# Designing a nanobody against a fibroblast growth factor

The target is a fibroblast growth factor from Cucujiformia.

Target sequence: MNNPFGNKYKLYSETGYNLTIRNDGTILGTKDDFDPDVNLQILQGDEVGHVRIQGVSTNLFVCFNKNGKLYGEADKNKFGTIFEESFAGSYTSYRSVAYPDWYLGIKKSGLTKRGPKTLWGTRSTKFLPRRWQLE

Starting nanobody, numbered sequentially along the chain: QVKLQQSGGGLVQPGGSLRLSCAASESISGINEMGWYRQAPGNQRELVATINSYGTTFYADSVKGRFTISRDNAKNTVYLQMNNLEPGDTAVYYCNLKRLDDDDDVERYWGQGTQVTVSS

This is the structural model for those sequences.
Amino acid sequence: MNNPFGNKYKLYSETGYNLTIRNDGTILGTKDDFDPDVNLQILQGDEVGHVRIQGVSTNLFVCFNKNGKLYGEADKNKFGTIFEESFAGSYTSYRSVAYPDWYLGIKKSGLTKRGPKTLWGTRSTKFLPRRWQLE
Amino acid sequence: QVKLQQSGGGLVQPGGSLRLSCAASESISGINEMGWYRQAPGNQRELVATINSYGTTFYADSVKGRFTISRDNAKNTVYLQMNNLEPGDTAVYYCNLKRLDDDDDVERYWGQGTQVTVSS
């Protein structure tokens, strides 16, 4: 995809939060649409359908570690930074390539879901990508 | 508690076929994912295939094109059709169910395991 305006999104979970990546590497949801940490870019991976998800304000990548925790990773080459897009109606889910039965998820509390506790098709793993623009 | 009753398995020659079955003691018509994992001696349990309640499937690279997962919700059963079996497929195969509890948390249930041995 060579559209420079097509890779900048907020990821809004069906549980009611925008995904954020904080400077300290914490990932969580916020209801504040104007929080700068909700502004993401979704970068094409090496294979079709594979992406990395980067916080624009922090330059950190969404990453799963081996224990199923989501965190912000500075090294884009960590295998846990690669996700496969999967479509569920108008929503998108992000499956870990490194841990293929784990999905990106935000609980109803706004905290991230541990990978082993995720299930495709549930509200916590469904995201609506919304375009954003710099102000 | 959901019980998962596994059947099938056994000893086959390379190139052979087996069909594994896994029946759940409760309805699997809600949002859920069923799947098969396997574990050879000395190795960690690995994901083989999954199928969710909408029919979407995933296969590990090592089994793509040879294995087919399917489900019959009326029988609360998931199947794994294993074709062109290789010695590297020798393992104990475990059925798995993931479903939501009352708080939208995911619970996982495991079957007891079924031995598959591929040997000349």
């Amino acid at each position: 995809m060579n559209n420079p305006f097509g890779n900048k999104y907020k990821l809004y979970s069906e549980t009611g939060y925008n995904l954020t990546i904080r400077n300290d590497g914490t990932i969580l949801g916020t209801k504040d649409d104007f929080d700068p940490d909700v502004n993401l870019q979704i970068l094409q991976g090496d294979e079709v359908g594979h992406v990395r998800i980067q916080g624009v304000s922090t330059n950190l990548f969404v990453c799963f570690n081996k224990n199923g925790k989501l965190y912000g990773e500075a090294d884009k080459n960590k295998f846990g930074t690669i996700f496969e897009e999967s479509f569920a109606g108008s929503y998108t889910s992000y499956r870990s390539v490194a841990y293929p039965d784990w999905y990106l998820g935000i609980k109803k509390s706004g905290l991230t879901k541990r990978g082993p506790k995720t299930l495709w098709g549930t509200r916590s793993t469904k995201f609506l990508p919304r375009r954003w623009q710099l102000e | 508690q959901v019980k998962l009753q596994q059947s099938g398995g056994g000893l086959v020659q390379p190139g052979g076929s087996l069909r594994l079955s896994c029946a759940a003691s409760e309805s699997i018509s809600g949002i859920n994912e069923m799947g098969w994992y396997r574990q050879a001696p000395g190795n960690q349990r690995e994901l083989v295939a999954t199928i969710n309640s909408y029919g979407t499937t995933f296969y590990a690279d090592s089994v793509k094109g040879r294995f087919t997962i399917s489900r019959d919700n009326a029988k609360n059963t998931v199947y794994l059709q294993m074709n062109n079996l290789e010695p590297g497929d020798t393992a104990v195969y475990y059925c798995n169910l993931k479903r939501l509890d009352d708080d939208d948390d995911v619970e996982r249930y495991w079957g007891q395991g079924t031995q598959v041995t591929v040997s000349s």

Every structure and binding outcome here is a computer prediction, not a measurement.

## Valine in place of Ile31, arginine in place of Tyr54, leucine in place of Phe58, glutamate in place of Lys98

What's the binding verdict on these mutations?

Prediction: unfavorable, with weaker binding than the starting design, which remains the incumbent, or best so far.

Originally, the binder's Ile31 lies against the target's Leu119 and Gly121, Tyr54 against Trp120, and Phe58 against Arg95 and Pro100. Its Lys98 rests on the target's Leu119 and hydrogen-bonds to the backbone of Asp101 and Thr118. Glutamate cannot normally donate those bonds, but the mutant has no reliable placement on the target, and no single mutation can be blamed.

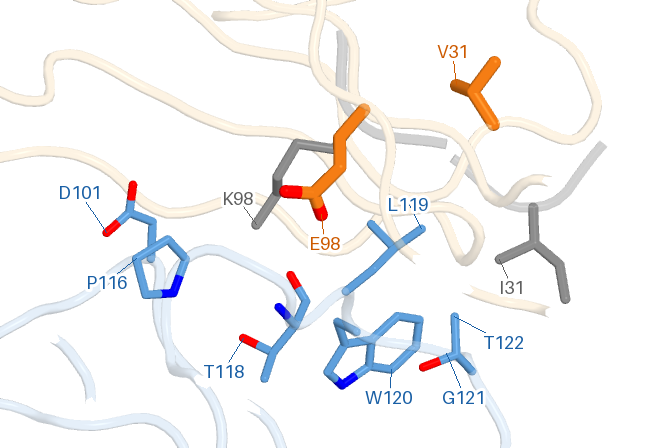
Glutamate at 98 and valine at 31, overlaid on the earlier pose near target Asp101, Thr118 and Leu119, with old side chains gray, new ones orange and target residues blue. Each close-up shows one of several predicted models, with close polar atoms joined by dashes; the discussion ignores those that don't recur across predictions.

## Lysine in place of Glu33, glutamine in place of Tyr54, glycine in place of Leu100, proline in place of Asp104

Should this design bind worse than the incumbent?

Prediction: yes, worse.

The binder's Glu33 only grazes the target, but its Tyr54 covers Trp120, its Leu100 meets Leu119 and Thr122, and its Asp104 forms a salt bridge with Lys108. Giving up a ring, a hydrophobic side chain and a charge pair could each be costly. Without a dependable pose, their effects cannot be separated.

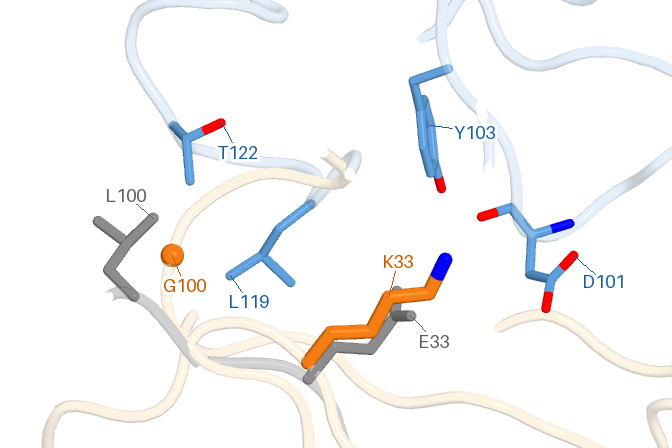
Lysine at 33 and glycine at 100, overlaid on the earlier pose near target Tyr103, Leu119 and Thr122.

## Aspartate in place of Asn32

Is this mutation expected to strengthen or weaken binding?

Prediction: it weakens it.

The binder's Asn32, in the CDR1 loop, just brushes the target's Leu119, and aspartate leaves the pose uncertain. The shape hardly changes, so the added negative charge or lost hydrogen-bond donor may matter. The contacts don't settle it.

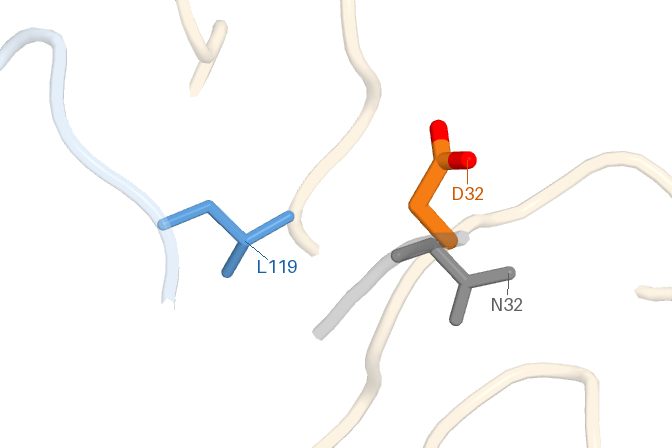
Aspartate in place of Asn32, beside target Leu119.

## Phenylalanine in place of Tyr54, alanine in place of Phe58, asparagine in place of Asp103, leucine in place of Asp105

Does this design outperform the incumbent?

Prediction: no, it underperforms.

Neither binder aspartate has a stable contact to lose, and phenylalanine keeps a ring at 54. Alanine, however, removes the ring that sits against the target's Arg95 and Pro100. That makes position 58 a plausible culprit, though the mutations come together and yield no trustworthy pose.

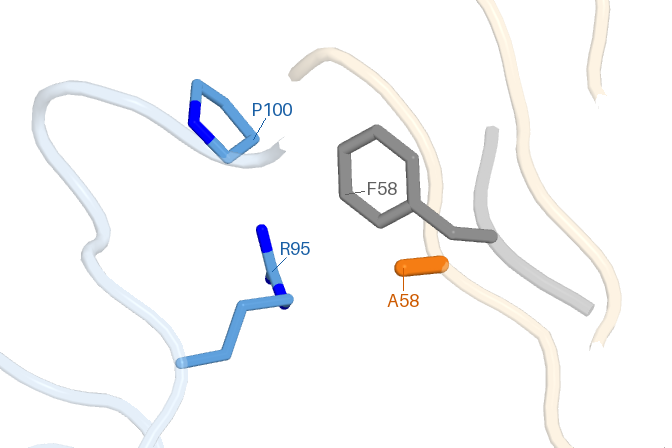
Alanine in place of Phe58, beside target Arg95 and Pro100.

## Threonine in place of Glu33

Does binding go down after this mutation?

Prediction: no, it goes up, and this design becomes the incumbent.

The binder's Glu33 skims the target's Tyr103 and Leu119, while threonine skims only Leu119. Elsewhere, the binder's Lys98 gains a salt bridge with the target's Asp101. Removing a nearby negative charge may free the lysine to pair with the target, so the benefit could be indirect.

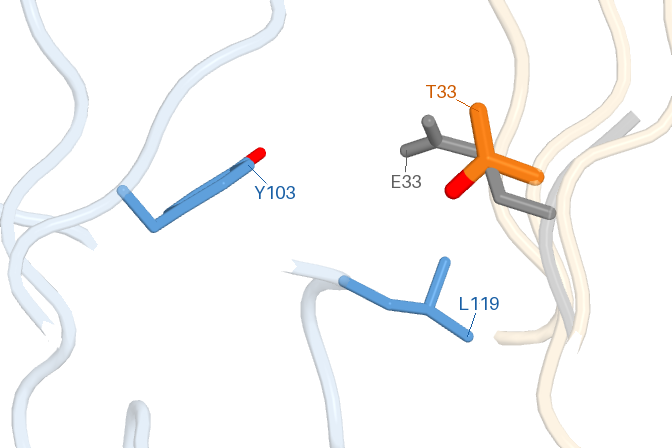
Threonine in place of Glu33, near target Tyr103 and Leu119.

## Leucine in place of Arg99

What's the verdict on this CDR3 mutation?

Prediction: very unfavorable, with much weaker binding.

The binder's Arg99 has only a glancing contact with the target's Leu119, yet leucine leaves no convincing pose. So little contact cannot explain so large a loss. The arginine may instead support the loop's shape or the binder's charge balance.

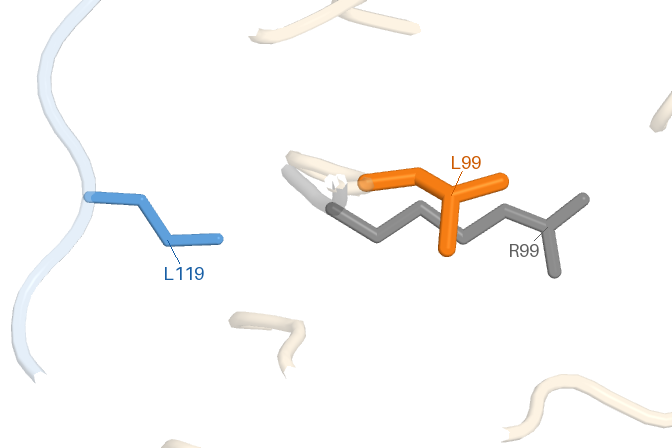
Leucine in place of Arg99, near target Leu119.

## Valine in place of Ile31, aspartate in place of Asn32, tryptophan in place of Leu100, glycine in place of Asp104

Should we expect worse binding than the incumbent's?

Prediction: yes, far worse.

Aspartate at 32 already carries a predicted penalty alone. In addition, valine shortens a side chain touching the target's Leu119 and Gly121, and bulky tryptophan replaces the leucine against Thr122. Glycine removes the acid paired with the target's Lys108, at a position that also makes a backbone hydrogen bond to Lys113. No reliable pose emerges to show which matters most.

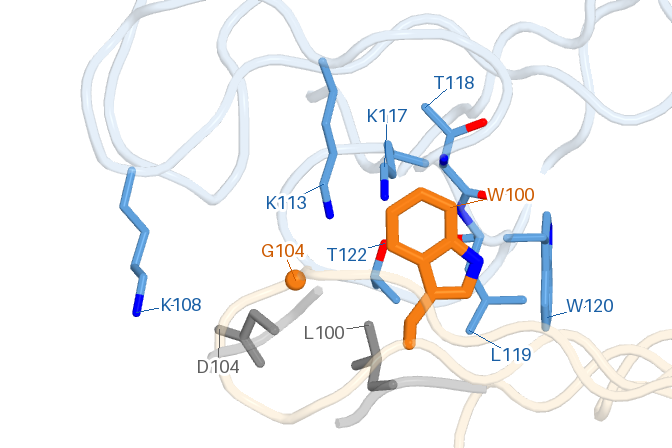
Tryptophan at 100 and glycine at 104, overlaid on the earlier pose near target Lys108, Lys113 and Thr122.

## Arginine in place of the binder's Asp101

Does this charge reversal strengthen or weaken binding?

Prediction: it strengthens it, and the design takes over as incumbent.

Neither residue at this CDR3 position keeps steady contact with the target. However, the binder's Asp103 now packs against the target's Lys108 and forms a salt bridge with it, while its Lys98 adds a hydrogen bond to the target's Pro116 backbone. Breaking up a run of aspartates may help the loop settle into a better shape.

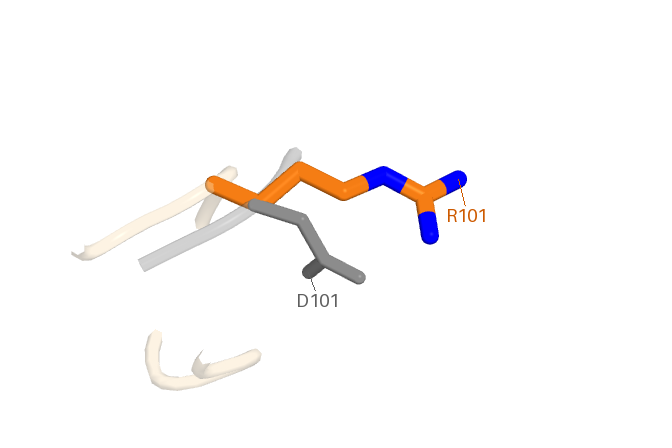
Arginine in place of the binder's Asp101, with no target residue close enough to draw.

## Glutamine in place of Lys98

Is it fair to say this design beats the incumbent?

Prediction: no, it falls behind.

The binder's Lys98 hydrogen-bonds to the target backbone at Asp101, Pro116 and Thr118, pairs with Asp101's charge, and packs against Asp101 and Leu119. Glutamine merely grazes Thr118 and Leu119, apparently offering little to replace those contacts. The binder's Arg108 also loses its salt bridge to the target's Asp101.

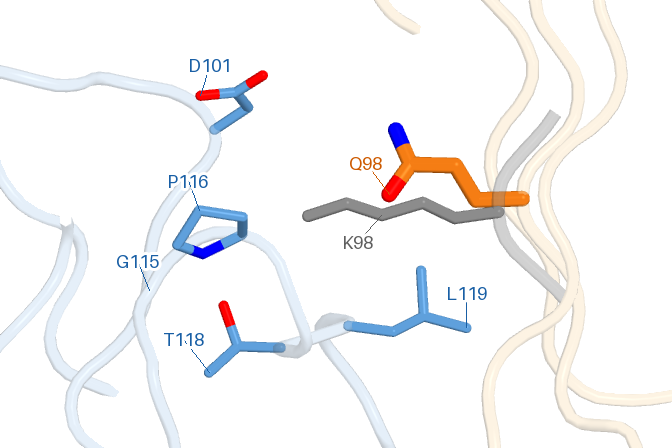
Glutamine in place of Lys98, near target Asp101, Pro116, Thr118 and Leu119.

## Lysine in place of Arg99

Does binding drop with this swap?

Prediction: no, it stays about level, and the incumbent stands.

Lysine brushes the target's Leu119 just as arginine does. Set beside the leucine result, this suggests that binder position 99 favors a long, positively charged side chain, even with so little direct contact.

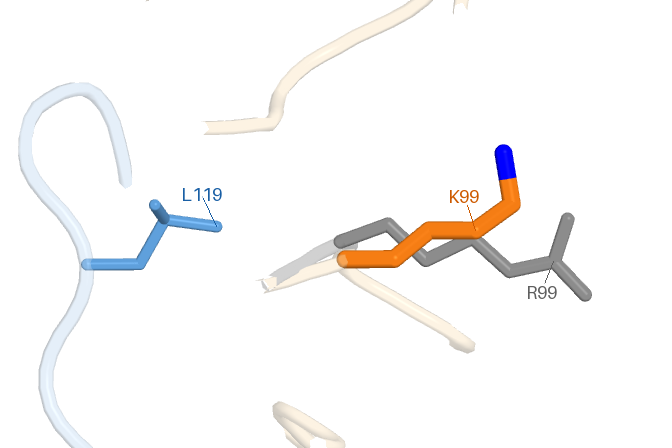
Lysine in place of Arg99, near target Leu119.

## Phenylalanine in place of Tyr54, arginine in place of Thr56, isoleucine in place of Thr57, lysine in place of Glu107

What's the verdict on this combination?

Prediction: favorable, with stronger binding, so it becomes the incumbent.

In CDR2, Phe54 keeps tyrosine's contact with the target's Trp120, and Arg56 reaches that tryptophan where threonine did not. Binder positions 57 and 107 have no stable target contact before or after. Meanwhile, the binder's Asn52 leaves Trp120, and its Arg108 loses a salt bridge with the target's Asp101.

Arginine often lies well against aromatic rings, which makes Arg56 an appealing explanation, but no design tests it alone.

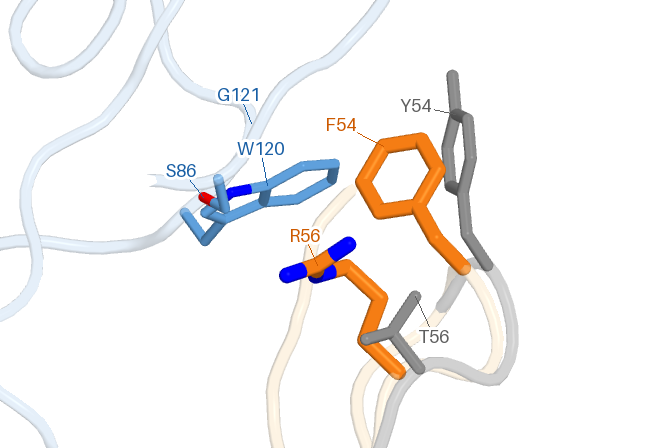
Phenylalanine at 54 and arginine at 56, near target Ser86, Trp120 and Gly121.

## Asparagine in place of Lys98

Should this design bind worse than the incumbent?

Prediction: yes, much worse.

Asparagine gives up lysine's backbone hydrogen bonds and its salt bridge to the target's Asp101, and scarcely reaches Leu119. The binder's Arg108 regains its bridge to that aspartate, evidently without compensating. Like glutamine, this shorter amide seems to supply neither useful polar bonds nor packing.

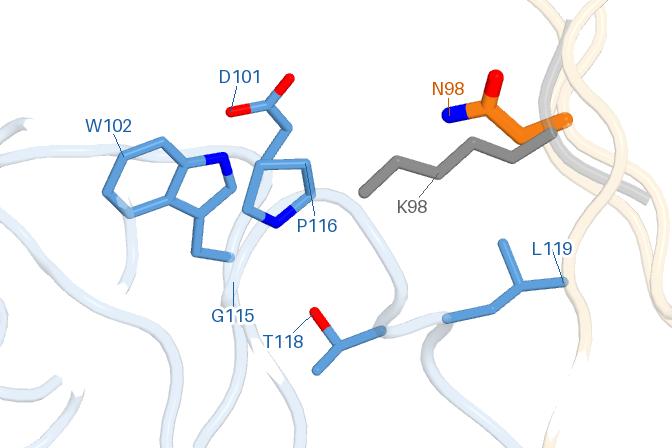
Asparagine in place of Lys98, near target Asp101, Pro116, Thr118 and Leu119.

## Alanine in place of Val106

Is binding expected to strengthen or weaken?

Prediction: it weakens.

Like valine, alanine in this CDR3 position touches the target's Lys117 and Leu119, and it adds a backbone-to-backbone hydrogen bond with Lys117. The binder's Asp105 also meets Lys117, and its Arg108 pairs with the target's Asp101, although its Leu47 loses contact with that aspartate. Valine's extra hydrophobic bulk may be worth more than the added contacts.

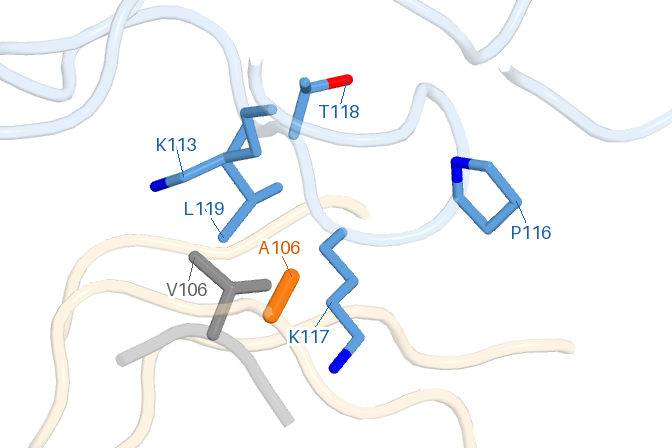
Alanine in place of Val106, beside target Lys117 and Leu119.

## Leucine in place of Lys98

Does this design outperform the incumbent?

Prediction: no, it is on par, and the incumbent stays.

Leucine loses lysine's hydrogen bonds and salt bridge but stays packed against the target's Leu119. The binder's Ile31 gains contact with the target's Gly121, and its Arg108 hydrogen-bonds to the Pro116 backbone.

A positive charge at 98 therefore appears dispensable. Lysine and leucine both sit firmly against Leu119, while glutamine and asparagine do not, so that packing may be the common requirement.

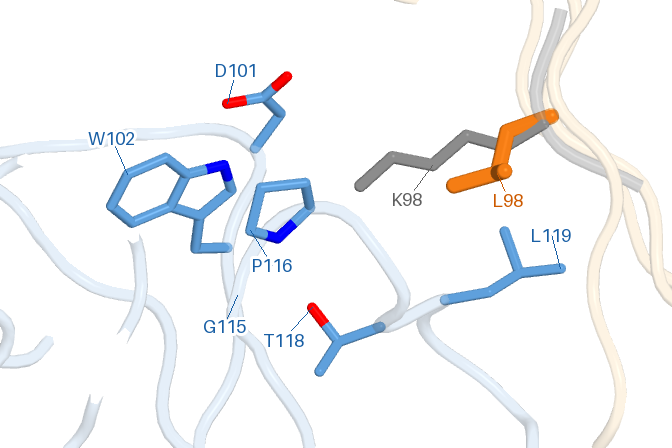
Leucine in place of Lys98, near target Asp101, Pro116 and Leu119.

## Leucine in place of Ile31, aspartate in place of Thr33, tyrosine in place of Phe58, glutamate in place of Asp103

Does binding go down after these mutations?

Prediction: yes, it goes down.

Binder position 31 shifts from the target's Leu119 to Gly121 and Thr122, Asp33 presses against Leu119, and Tyr58 keeps phenylalanine's contacts. Glu103 still touches the target's Lys108 and Arg123 and makes a backbone hydrogen bond to Lys113, but lacks aspartate's salt bridges to Lys108 and Arg123.

The binder's Asp104 also loses its salt bridge to the target's Lys113 and hydrogen bond to Ser124, while its Arg108 gains bonds to the target's Asp101 and Pro116. The lost charge pairs or the acid's return at 33 could be responsible, but neither is isolated.

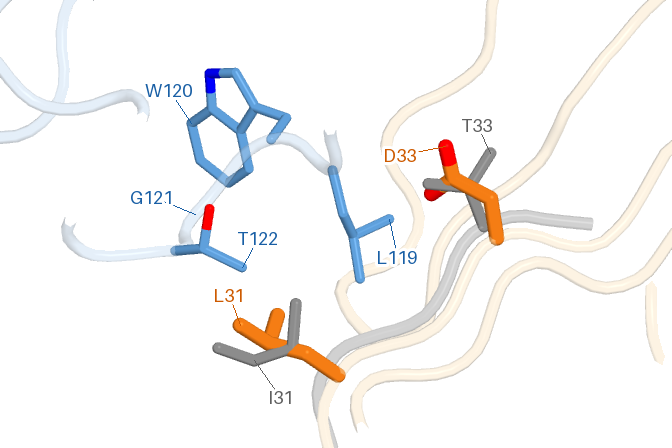
Leucine at 31 and aspartate at 33, near target Leu119, Gly121 and Thr122.

## The resulting design

The best design carries Thr33, Phe54, Arg56, Ile57, Arg101 and Lys107. It is predicted to bind far better than the starting nanobody, with a confidently modelled interface.

Final sequence: QVKLQQSGGGLVQPGGSLRLSCAASESISGINTMGWYRQAPGNQRELVATINSFGRIFYADSVKGRFTISRDNAKNTVYLQMNNLEPGDTAVYYCNLKRLRDDDDVKRYWGQGTQVTVSS

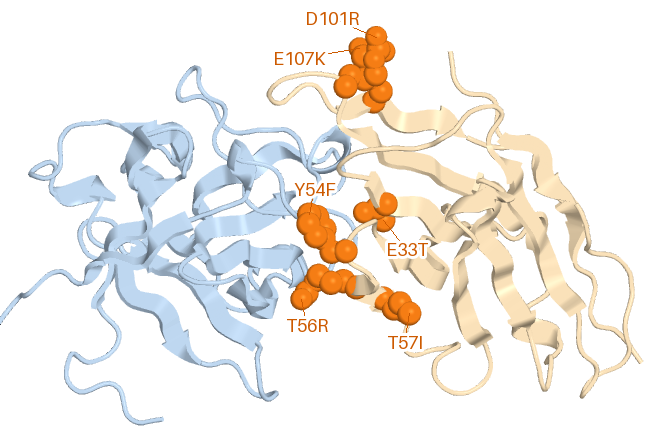
The final complex, with the target pale blue, the binder pale orange and side chains that differ from the start as orange spheres.

## What this target wants from a binder

The predictions favor hydrophobic packing around the target's Leu119, supplied by the binder's Ile31, Val106 and Lys98, with Leu100 against nearby Thr122. Lysine at 98 also bonds to the target's Asp101 and the surrounding backbone, though leucine does about as well.

The favored design covers the target's Trp120 with a ring at 54 and arginine at 56, and sets Phe58 against Arg95 and Pro100. Its framework residues Tyr37 and Leu47 meet the target's Asp101, while its Asp103 and Asp104 pair with the target's basic Lys108, Lys113 and Arg123. These preferences are less certain, since none is tested alone.

Positions with little direct contact matter too: the predictions favor threonine over glutamate at binder position 33, arginine or lysine at 99, and arginine over aspartate at 101. They argue against aspartate at 32, glutamine or asparagine at 98, leucine at 99 and alanine at 106.